How does a small protein grip a surface on which greasy and charged side chains lie side by side? The target, an ACT domain-containing protein from Planctomycetota, offers a stretch of strands and loops where valine, methionine and leucine mingle with aspartate and glutamate. A binder has to cover nonpolar atoms without stranding charges away from water. The one considered here is a helical minibinder of 70 residues.

Target sequence: MSHFLFDKQLSVVLENLPGTLAEVCSSLADAGVNIIALSIADMCDTGELRVVVSNWKRAKAILEERGYDVLESEVIVAEMMNEPGALADIAQRLAKNRVNVEYVYCSASTREGTRQGEVMAVIKVSDTARALDVLNK

Starting binder sequence: SRLLARLERAARGIGDPRVRPLLEFALQAGEQGAPRGALERLRRIVRRATMEDRYRDAAVDYLEEEIRQA

Predicted starting complex, target first:
């Protein structure tokens, strides 16, 4: 059964230079912050790192201390069985209810055998509260 | 504000997958009250980016107003 939760995503401006992603990931690891899912979007001459983490307030503080520009966004975290059609069902339910999906990115299970077959999607929508209402029906 | 509404319309109307995230990021930065330095760096990124002038102008005008208020 799928579970839908509210969460915060951090959006971090990255220079398009070698090693920038590694530096951010290392900074979070050094602070004991786990990266649950991430995606990088091209923002013309820069990148936007989108990341969901175990402690977003701590992550934001650490990255800002290191000189990164960091924004917060509301996202939906969908936990579902890793089966054909799982994400399609979610997308169809949102479309039928006219919820605009801005983007989606996924994370495979990091602990095979401890939570069998579940995967996670991060879904950015224009109206998070409405989307959650739709999905929790 | 008129500048916010213009940028919102620009972000909704543009289909370019590289430019749209930049306009949305600029919008979010202003709405969240990002620090002046962050807004100034973002304005520089927008000014240098390859895009149609109408989209660039919408973002720059909005960011300049937010910088003045920061």
């Amino acid at each position: 059964m799928s579970h839908f939760l509210f969460d915060k995503q951090l959006s971090v401006v990255l220079e398009n230079l070698p090693g920038t992603l590694a530096e951010v990931c290392s900074s979070l690891a050094d602070a004991g912050v786990n990266i649950i899912a991430l995606s990088i979007a091209d923002m013309c001459d820069t990148g936007e790192l989108r990341v969901v983490v175990s402690n977003w307030k701590r992550a934001k503080a650490i990255l800002e201390e290191r000189g990164y520009d960091v924004l917060e966004s509301e996202v939906i975290v969908a936990e579902m069985m890793n089966e054909p059609g799982a994400l399609a069902d979610i997308a169809q339910r949102l479309a039928k209810n006219r919820v605009n999906v801005e983007y989606v990115y996924c994370s495979a299970s990091t602990r095979e055998g401890t939570r069998q077959g579940e995967v996670m999607a991060v879904i950015k929508v224009s109206d998070t509260a409405r989307a959650l209402d739709v999905l929790n029906k | 504000s008129r500048l916010l509404a213009r940028l919102e319309r620009a972000a909704r109307g543009i289909g370019d997958p590289r430019v749209r995230p930049l306009l949305e990021f600029a919008l979010q930065a202003g709405e969240q009250g990002a620090p002046r330095g962050a807004l100034e760096r973002l304005r520089r990124i927008v000014r240098r980016a390859t895009m149609e002038d109408r989209y660039r102008d919408a973002a720059v005008d909005y960011l300049e107003e937010e910088i003045r208020q920061a």

All structures and outcomes here are model predictions, and none has been checked by experiment. Each design is made from, and compared with, the template, meaning the best design so far. Changes always refer to binder residues.

Q: What does A29Y, in helix 2 of the starting binder, do?

A: It is predicted to weaken binding greatly. A29 rests against the target's L71, whereas with tyrosine the binder has no reliable placement. A space that suits a methyl group probably cannot take a phenol ring.

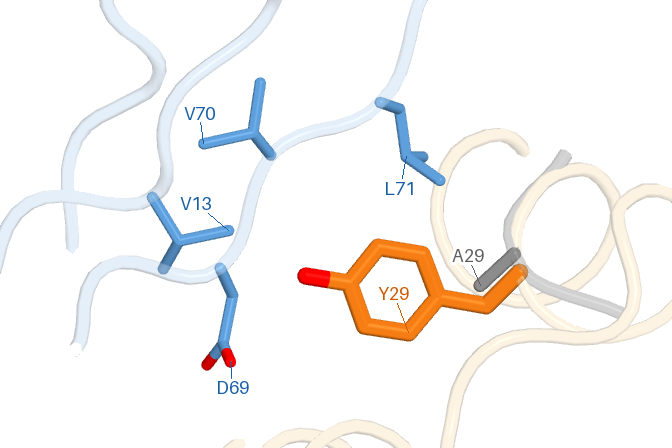
A29Y near target V13, D69, V70 and L71, with the old side chain gray, the new one orange and target residues blue. Throughout, dashed lines are the polar contacts of just the one model drawn; only those that persist from model to model count as bonds in the text.

Q: How does L22Y/E24F, also in helix 2, compare?

A: This design ranks far lower. L22 lies against target M43 and C44, and E24 sits near the like charge of target E102. Any relief from removing that acid fails to rescue the pair, which leaves the complex poorly defined. The added bulk may be responsible, but neither change is tested alone.

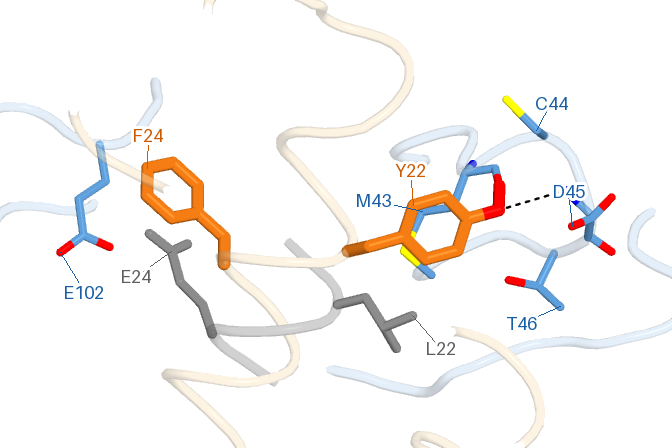
L22Y/E24F with target M43, C44, D45, T46 and E102.

Q: What follows from F25Y/Q28T in the same helix?

A: The pair is predicted to strengthen binding. Y25 covers the same target residues as phenylalanine: S11, V13, M43, E48 and L71. Position 28 trades a hydrogen bond to target S73 for contact with L71, which threonine's methyl group may suit. Binder I45 shifts from target T46 to V13, and binder L22 loses target C44. Both changes enter the template.

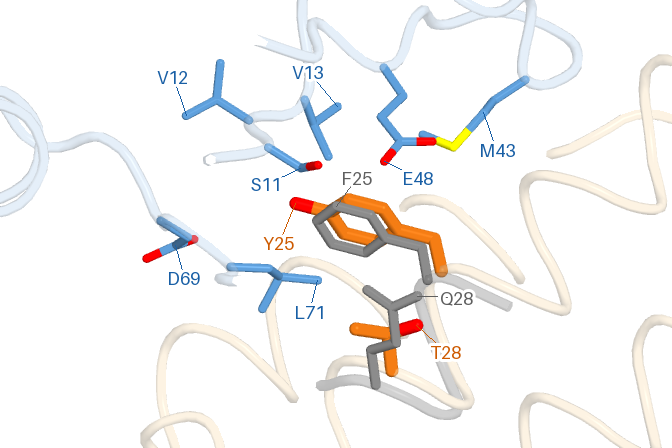
F25Y/Q28T with target S11, V13, M43, E48 and L71.

Q: What is the effect of P21V in helix 2?

A: It is predicted to stabilize the complex, and it is kept. Proline touches target M43, while valine reaches A41 as well. The wider nonpolar contact, perhaps with a more regular helix, seems to outweigh the loss of a backbone hydrogen bond between binder R18 and target C44.

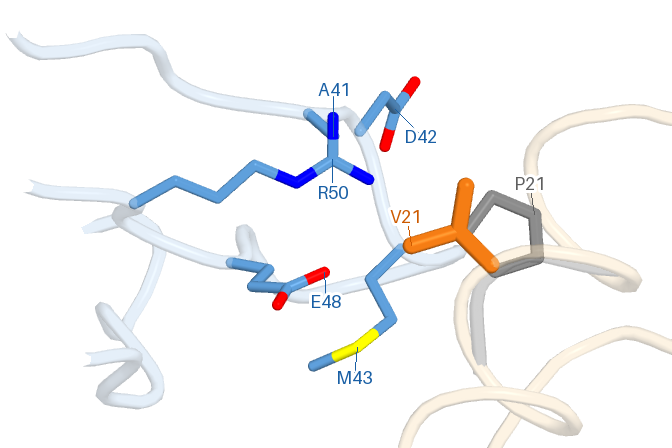
P21V with target A41, D42, M43, E48 and R50.

Q: How does P17K, near the beginning of helix 2, fare?

A: Predicted binding diminishes sharply. P17 only grazes target D42, and although lysine might seem a natural partner for that acid, no convincing binding arrangement emerges. The contacts do not explain this; proline may help shape the start of the helix.

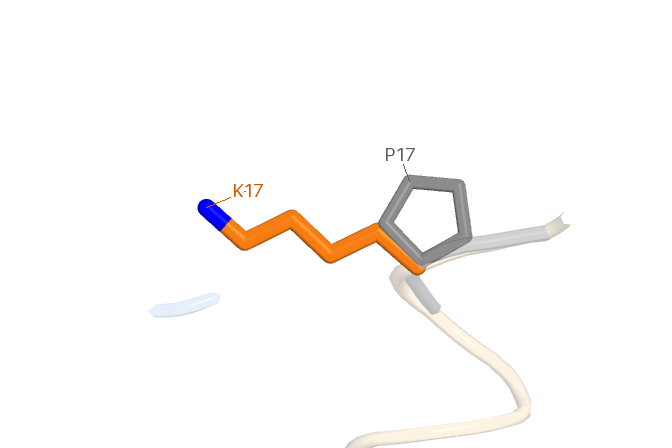
P17K overlaid on the template's pose, with no target residue close enough to show.

Q: What comes of L4E/Y25F/A34L, spanning helix 1, helix 2 and the loop after it?

A: The design ranks higher and becomes the template. Position 4 has no lasting target contact either way, and F25 keeps tyrosine's contacts with target V13, M43, E48 and L71. Where A34 only brushes L71, leucine settles against it. Binder Q32 gains contact with target E72, while binder A29 eases away from L71. The new leucine pairing is a plausible cause, though it is not isolated.

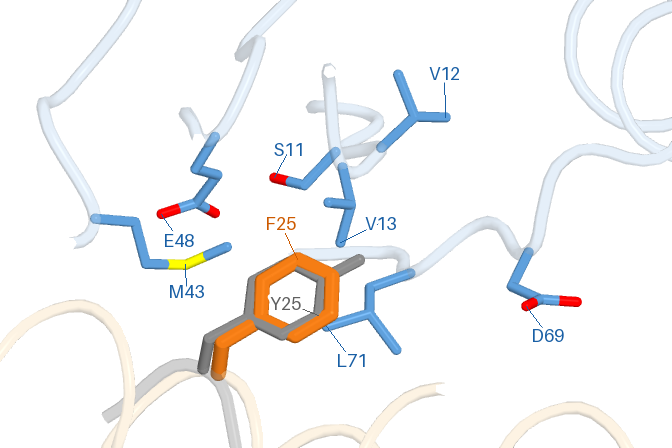
Y25F with target V13, M43, E48 and L71.

Q: What happens with V21T/A38V, in helices 2 and 3?

A: These changes are predicted to destabilize the complex severely, leaving its geometry uncertain. Threonine puts a hydroxyl where V21 meets the nonpolar target residues A41 and M43. Valine adds branching where A38 fits against target D69. Either could be costly.

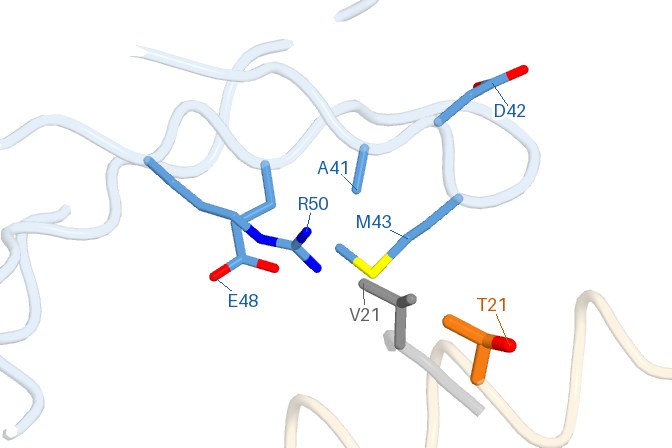
V21T with target A41, D42, M43, E48 and R50.

Q: Where does A38Y/I45D/A49E, in helix 3 and the following loop, rank?

A: It falls far below the template. A38, I45 and A49 touch target D69, V13 and C44 respectively, and the variant finds no dependable fit. A large ring may crowd D69, and the new acids replace nonpolar contacts on an already acidic surface. Their separate costs are unknown.

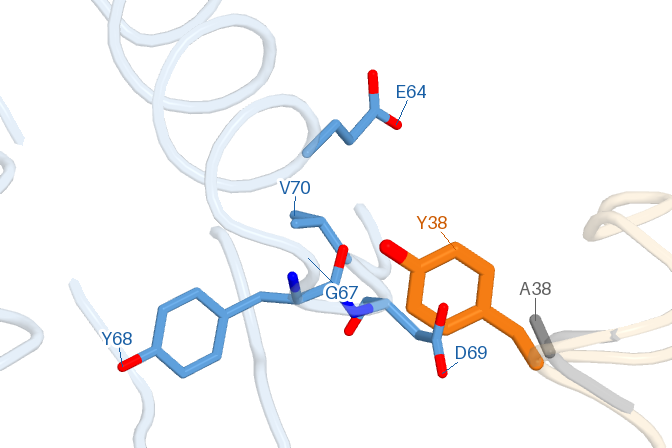
A38Y overlaid on the template's pose, with target E64, G67, Y68, D69 and V70.

Q: What does V21S/F25T/A29T do along helix 2?

A: A large drop in binding is predicted, with no well-defined complex. V21 covers target A41 and M43, F25 spans V13, M43, E48 and L71, and A29 skims L71. Small hydroxyl-bearing residues at all these positions probably strip the helix of much of its nonpolar face.

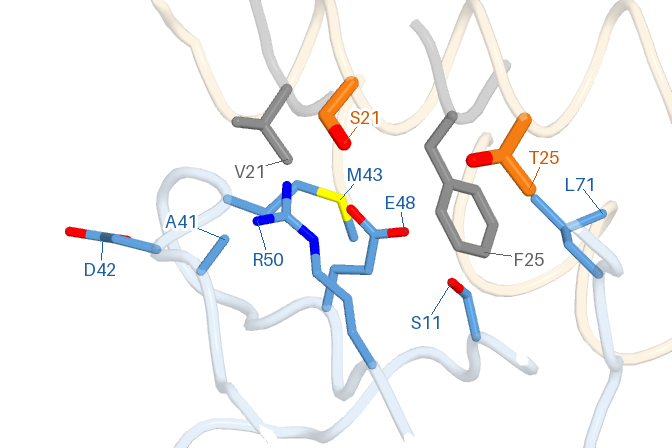
F25T and V21S overlaid on the template's pose, with target A41, M43, E48 and L71.

Q: What about L34E, in the loop between helices 2 and 3?

A: This change alone is predicted to weaken binding drastically. L34 leans on target L71, and with glutamate the binder's position becomes uncertain. A carboxylate is a poor partner for leucine and may also be repelled by nearby target D69.

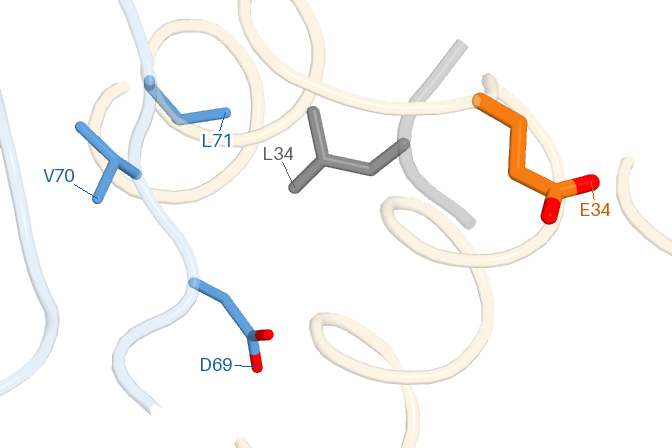
L34E overlaid on the template's pose, with target D69, V70 and L71.

Q: How does the complex respond to R41N in helix 3?

A: It is predicted to be destabilized. R41 forms a salt bridge with target D69, but the shorter, neutral asparagine holds no steady target contact. Binder I45 also loses target V13, suggesting that the salt bridge helps keep helix 3 seated.

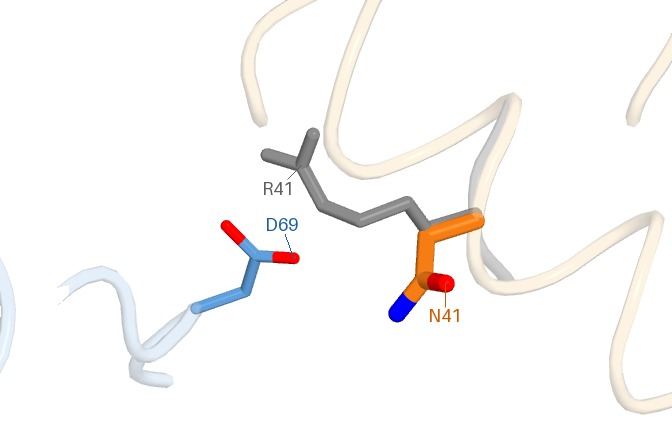
R41N with target D69.

Q: What is the result of V21R/A26I/D57E, in helices 2 and 4?

A: The design ranks lower. R21 retains target A41 and hydrogen bonds to the backbone of D42, but gives up M43 and brings its positive charge near target R50. Binder I45 moves from target V13 to T46, and binder A29 regains L71. Positions 26 and 57 make no lasting target contact before or after, so arginine is the likeliest cause, though effects on the fold remain possible.

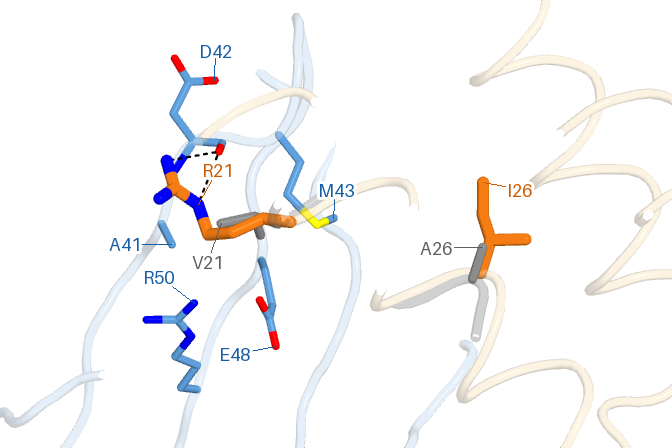
V21R and A26I with target A41, D42, M43, E48 and R50.

Q: What does I14T, in the loop before helix 2, bring?

A: It is predicted to boost binding and joins the template. Neither residue touches the target consistently, and binder A49 loses its contact with target C44, so the contacts do not account for the gain. Threonine may simply suit this loop better.

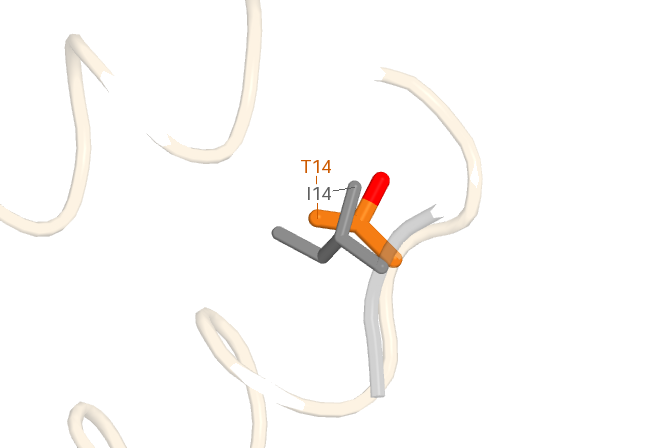
I14T, with no target residue close enough to show.

Q: How does L34Y, in the loop after helix 2, compare?

A: It ranks much lower. Tyrosine extends leucine's contact with target L71 to D69 and V70, but binder F25 loses target S11 and V12, and binder Q32 loses L71. The ring appears to gain local contact by displacing helix 2, so touching more of the target at one position need not help.

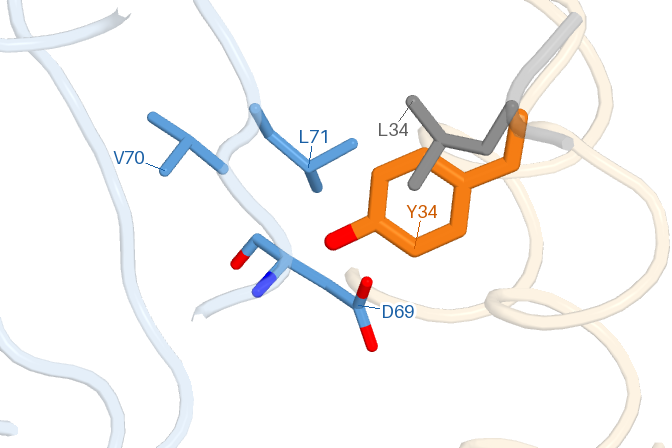
L34Y with target D69, V70 and L71.

Q: What does F25Y do by itself in helix 2?

A: Predicted binding is essentially unchanged, and the template keeps phenylalanine. Both rings cover target V13, M43, E48 and L71, although tyrosine lacks the contacts with S11 and V12. The shared ring seems to be what matters. This hints that the earlier gains involving position 25 owe more to the accompanying changes.

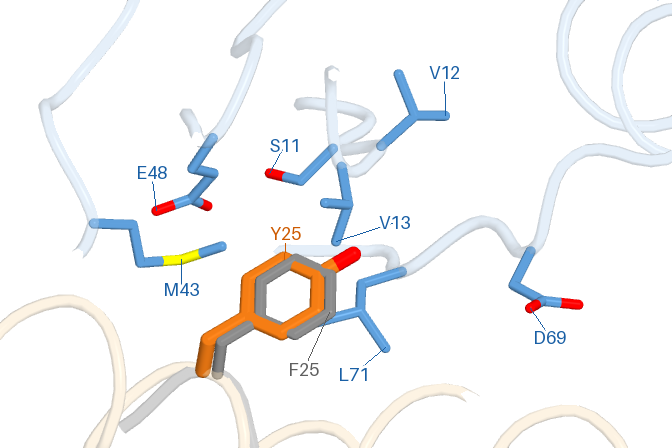
F25Y with target S11, V12, V13, M43, E48 and L71.

Q: What happens with F25D/L34M, in helix 2 and the next loop?

A: The pair is predicted to diminish binding heavily, and no credible complex forms in the model. Aspartate removes the ring spanning target V13, M43 and L71 and puts a negative charge near E48. That looks harsher than exchanging L34 for methionine beside L71, but the effects are not separated.

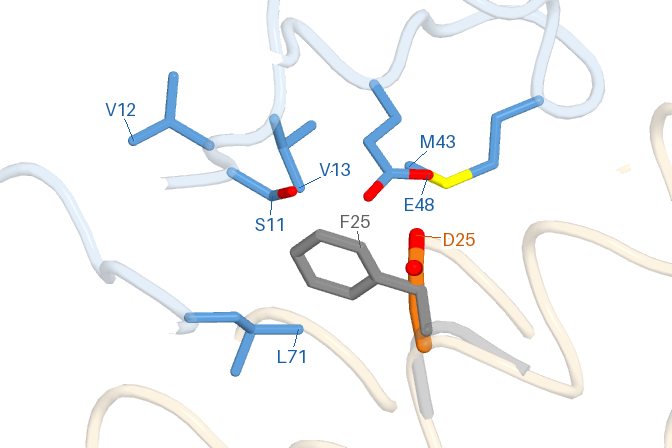
F25D overlaid on the template's pose, with target V13, M43, E48 and L71.

Q: How does R18K/L22M/A29V, all in helix 2, fare?

A: It ranks well below the template, without a trustworthy placement on the target. R18 lies against target D42 and C44, L22 against M43, and A29 at the edge of L71. Each change preserves charge or nonpolar character, so shape may be the issue, including extra bulk at position 29.

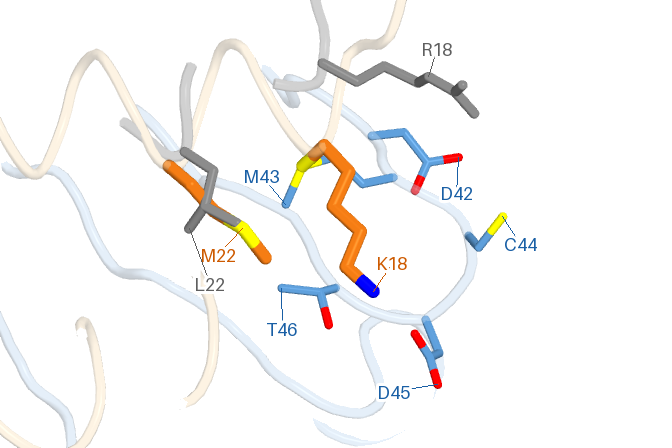
R18K and L22M with target D42, M43, C44, D45 and T46.

Q: What does A29V/Q32D/R41Y, across helices 2 and 3, do?

A: It is predicted to destabilize the complex greatly, leaving the binding mode unresolved. Q32 touches target L71 and E72 and hydrogen bonds to the E72 backbone, whereas aspartate is shorter and brings a like charge toward that glutamate. Tyrosine cannot replace R41's salt bridge to target D69, and valine may crowd L71. Any of these could contribute.

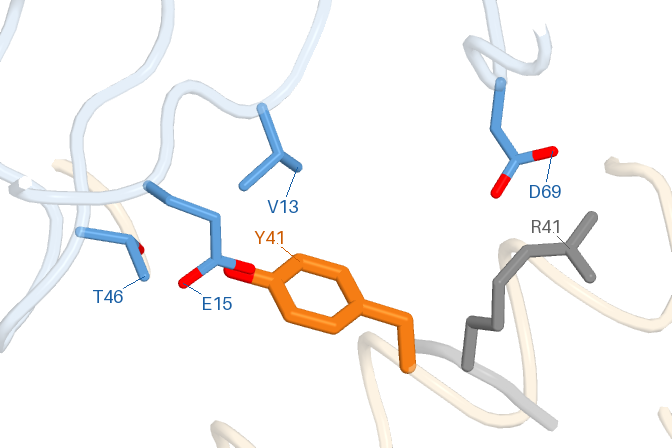
R41Y overlaid on the template's pose, with target V13, E15, T46 and D69.

The best design overall is the template carrying L4E/I14T/P21V/Q28T/A34L. It ranks far higher than the starting binder, and its interface is predicted with confidence.

Final binder sequence: SRLEARLERAARGTGDPRVRVLLEFALTAGEQGLPRGALERLRRIVRRATMEDRYRDAAVDYLEEEIRQA

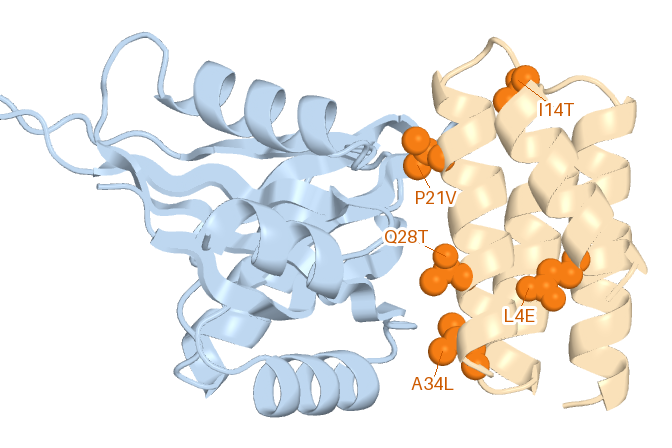
The whole final complex, with the target pale blue, the binder pale orange and side chains that differ from the start as orange spheres.

Against this target, the predictions favor a nonpolar face on helix 2 centered on an aromatic ring at position 25. Phenylalanine and tyrosine serve about equally over target V13, M43, E48 and L71. Beside the ring, valine at 21 suits target A41 and M43, and binder L22 adds to the cover of M43. Target L71 is surrounded by binder T28, Q32 and L34, with leucine at 34 preferred to either an acid or a bulky ring. In helix 3, I45 meets target V13.

Polar contacts border this patch. The predictions favor a long, positive side chain at 41 to pair with target D69. The final model also has binder Q32 hydrogen bonded to the backbone of target E72, binder T50 hydrogen bonded to target D45, and binder R18 against target D42 and C44. Away from close contact, proline at 17 is preferred to lysine, and threonine at 14 to isoleucine.

The predictions disfavor a large ring at 29. With less certainty, because the changes come in groups, they also argue against enlarging A38, placing polar or charged residues at 21, removing the ring at 25, and bringing new acids up to this acidic surface.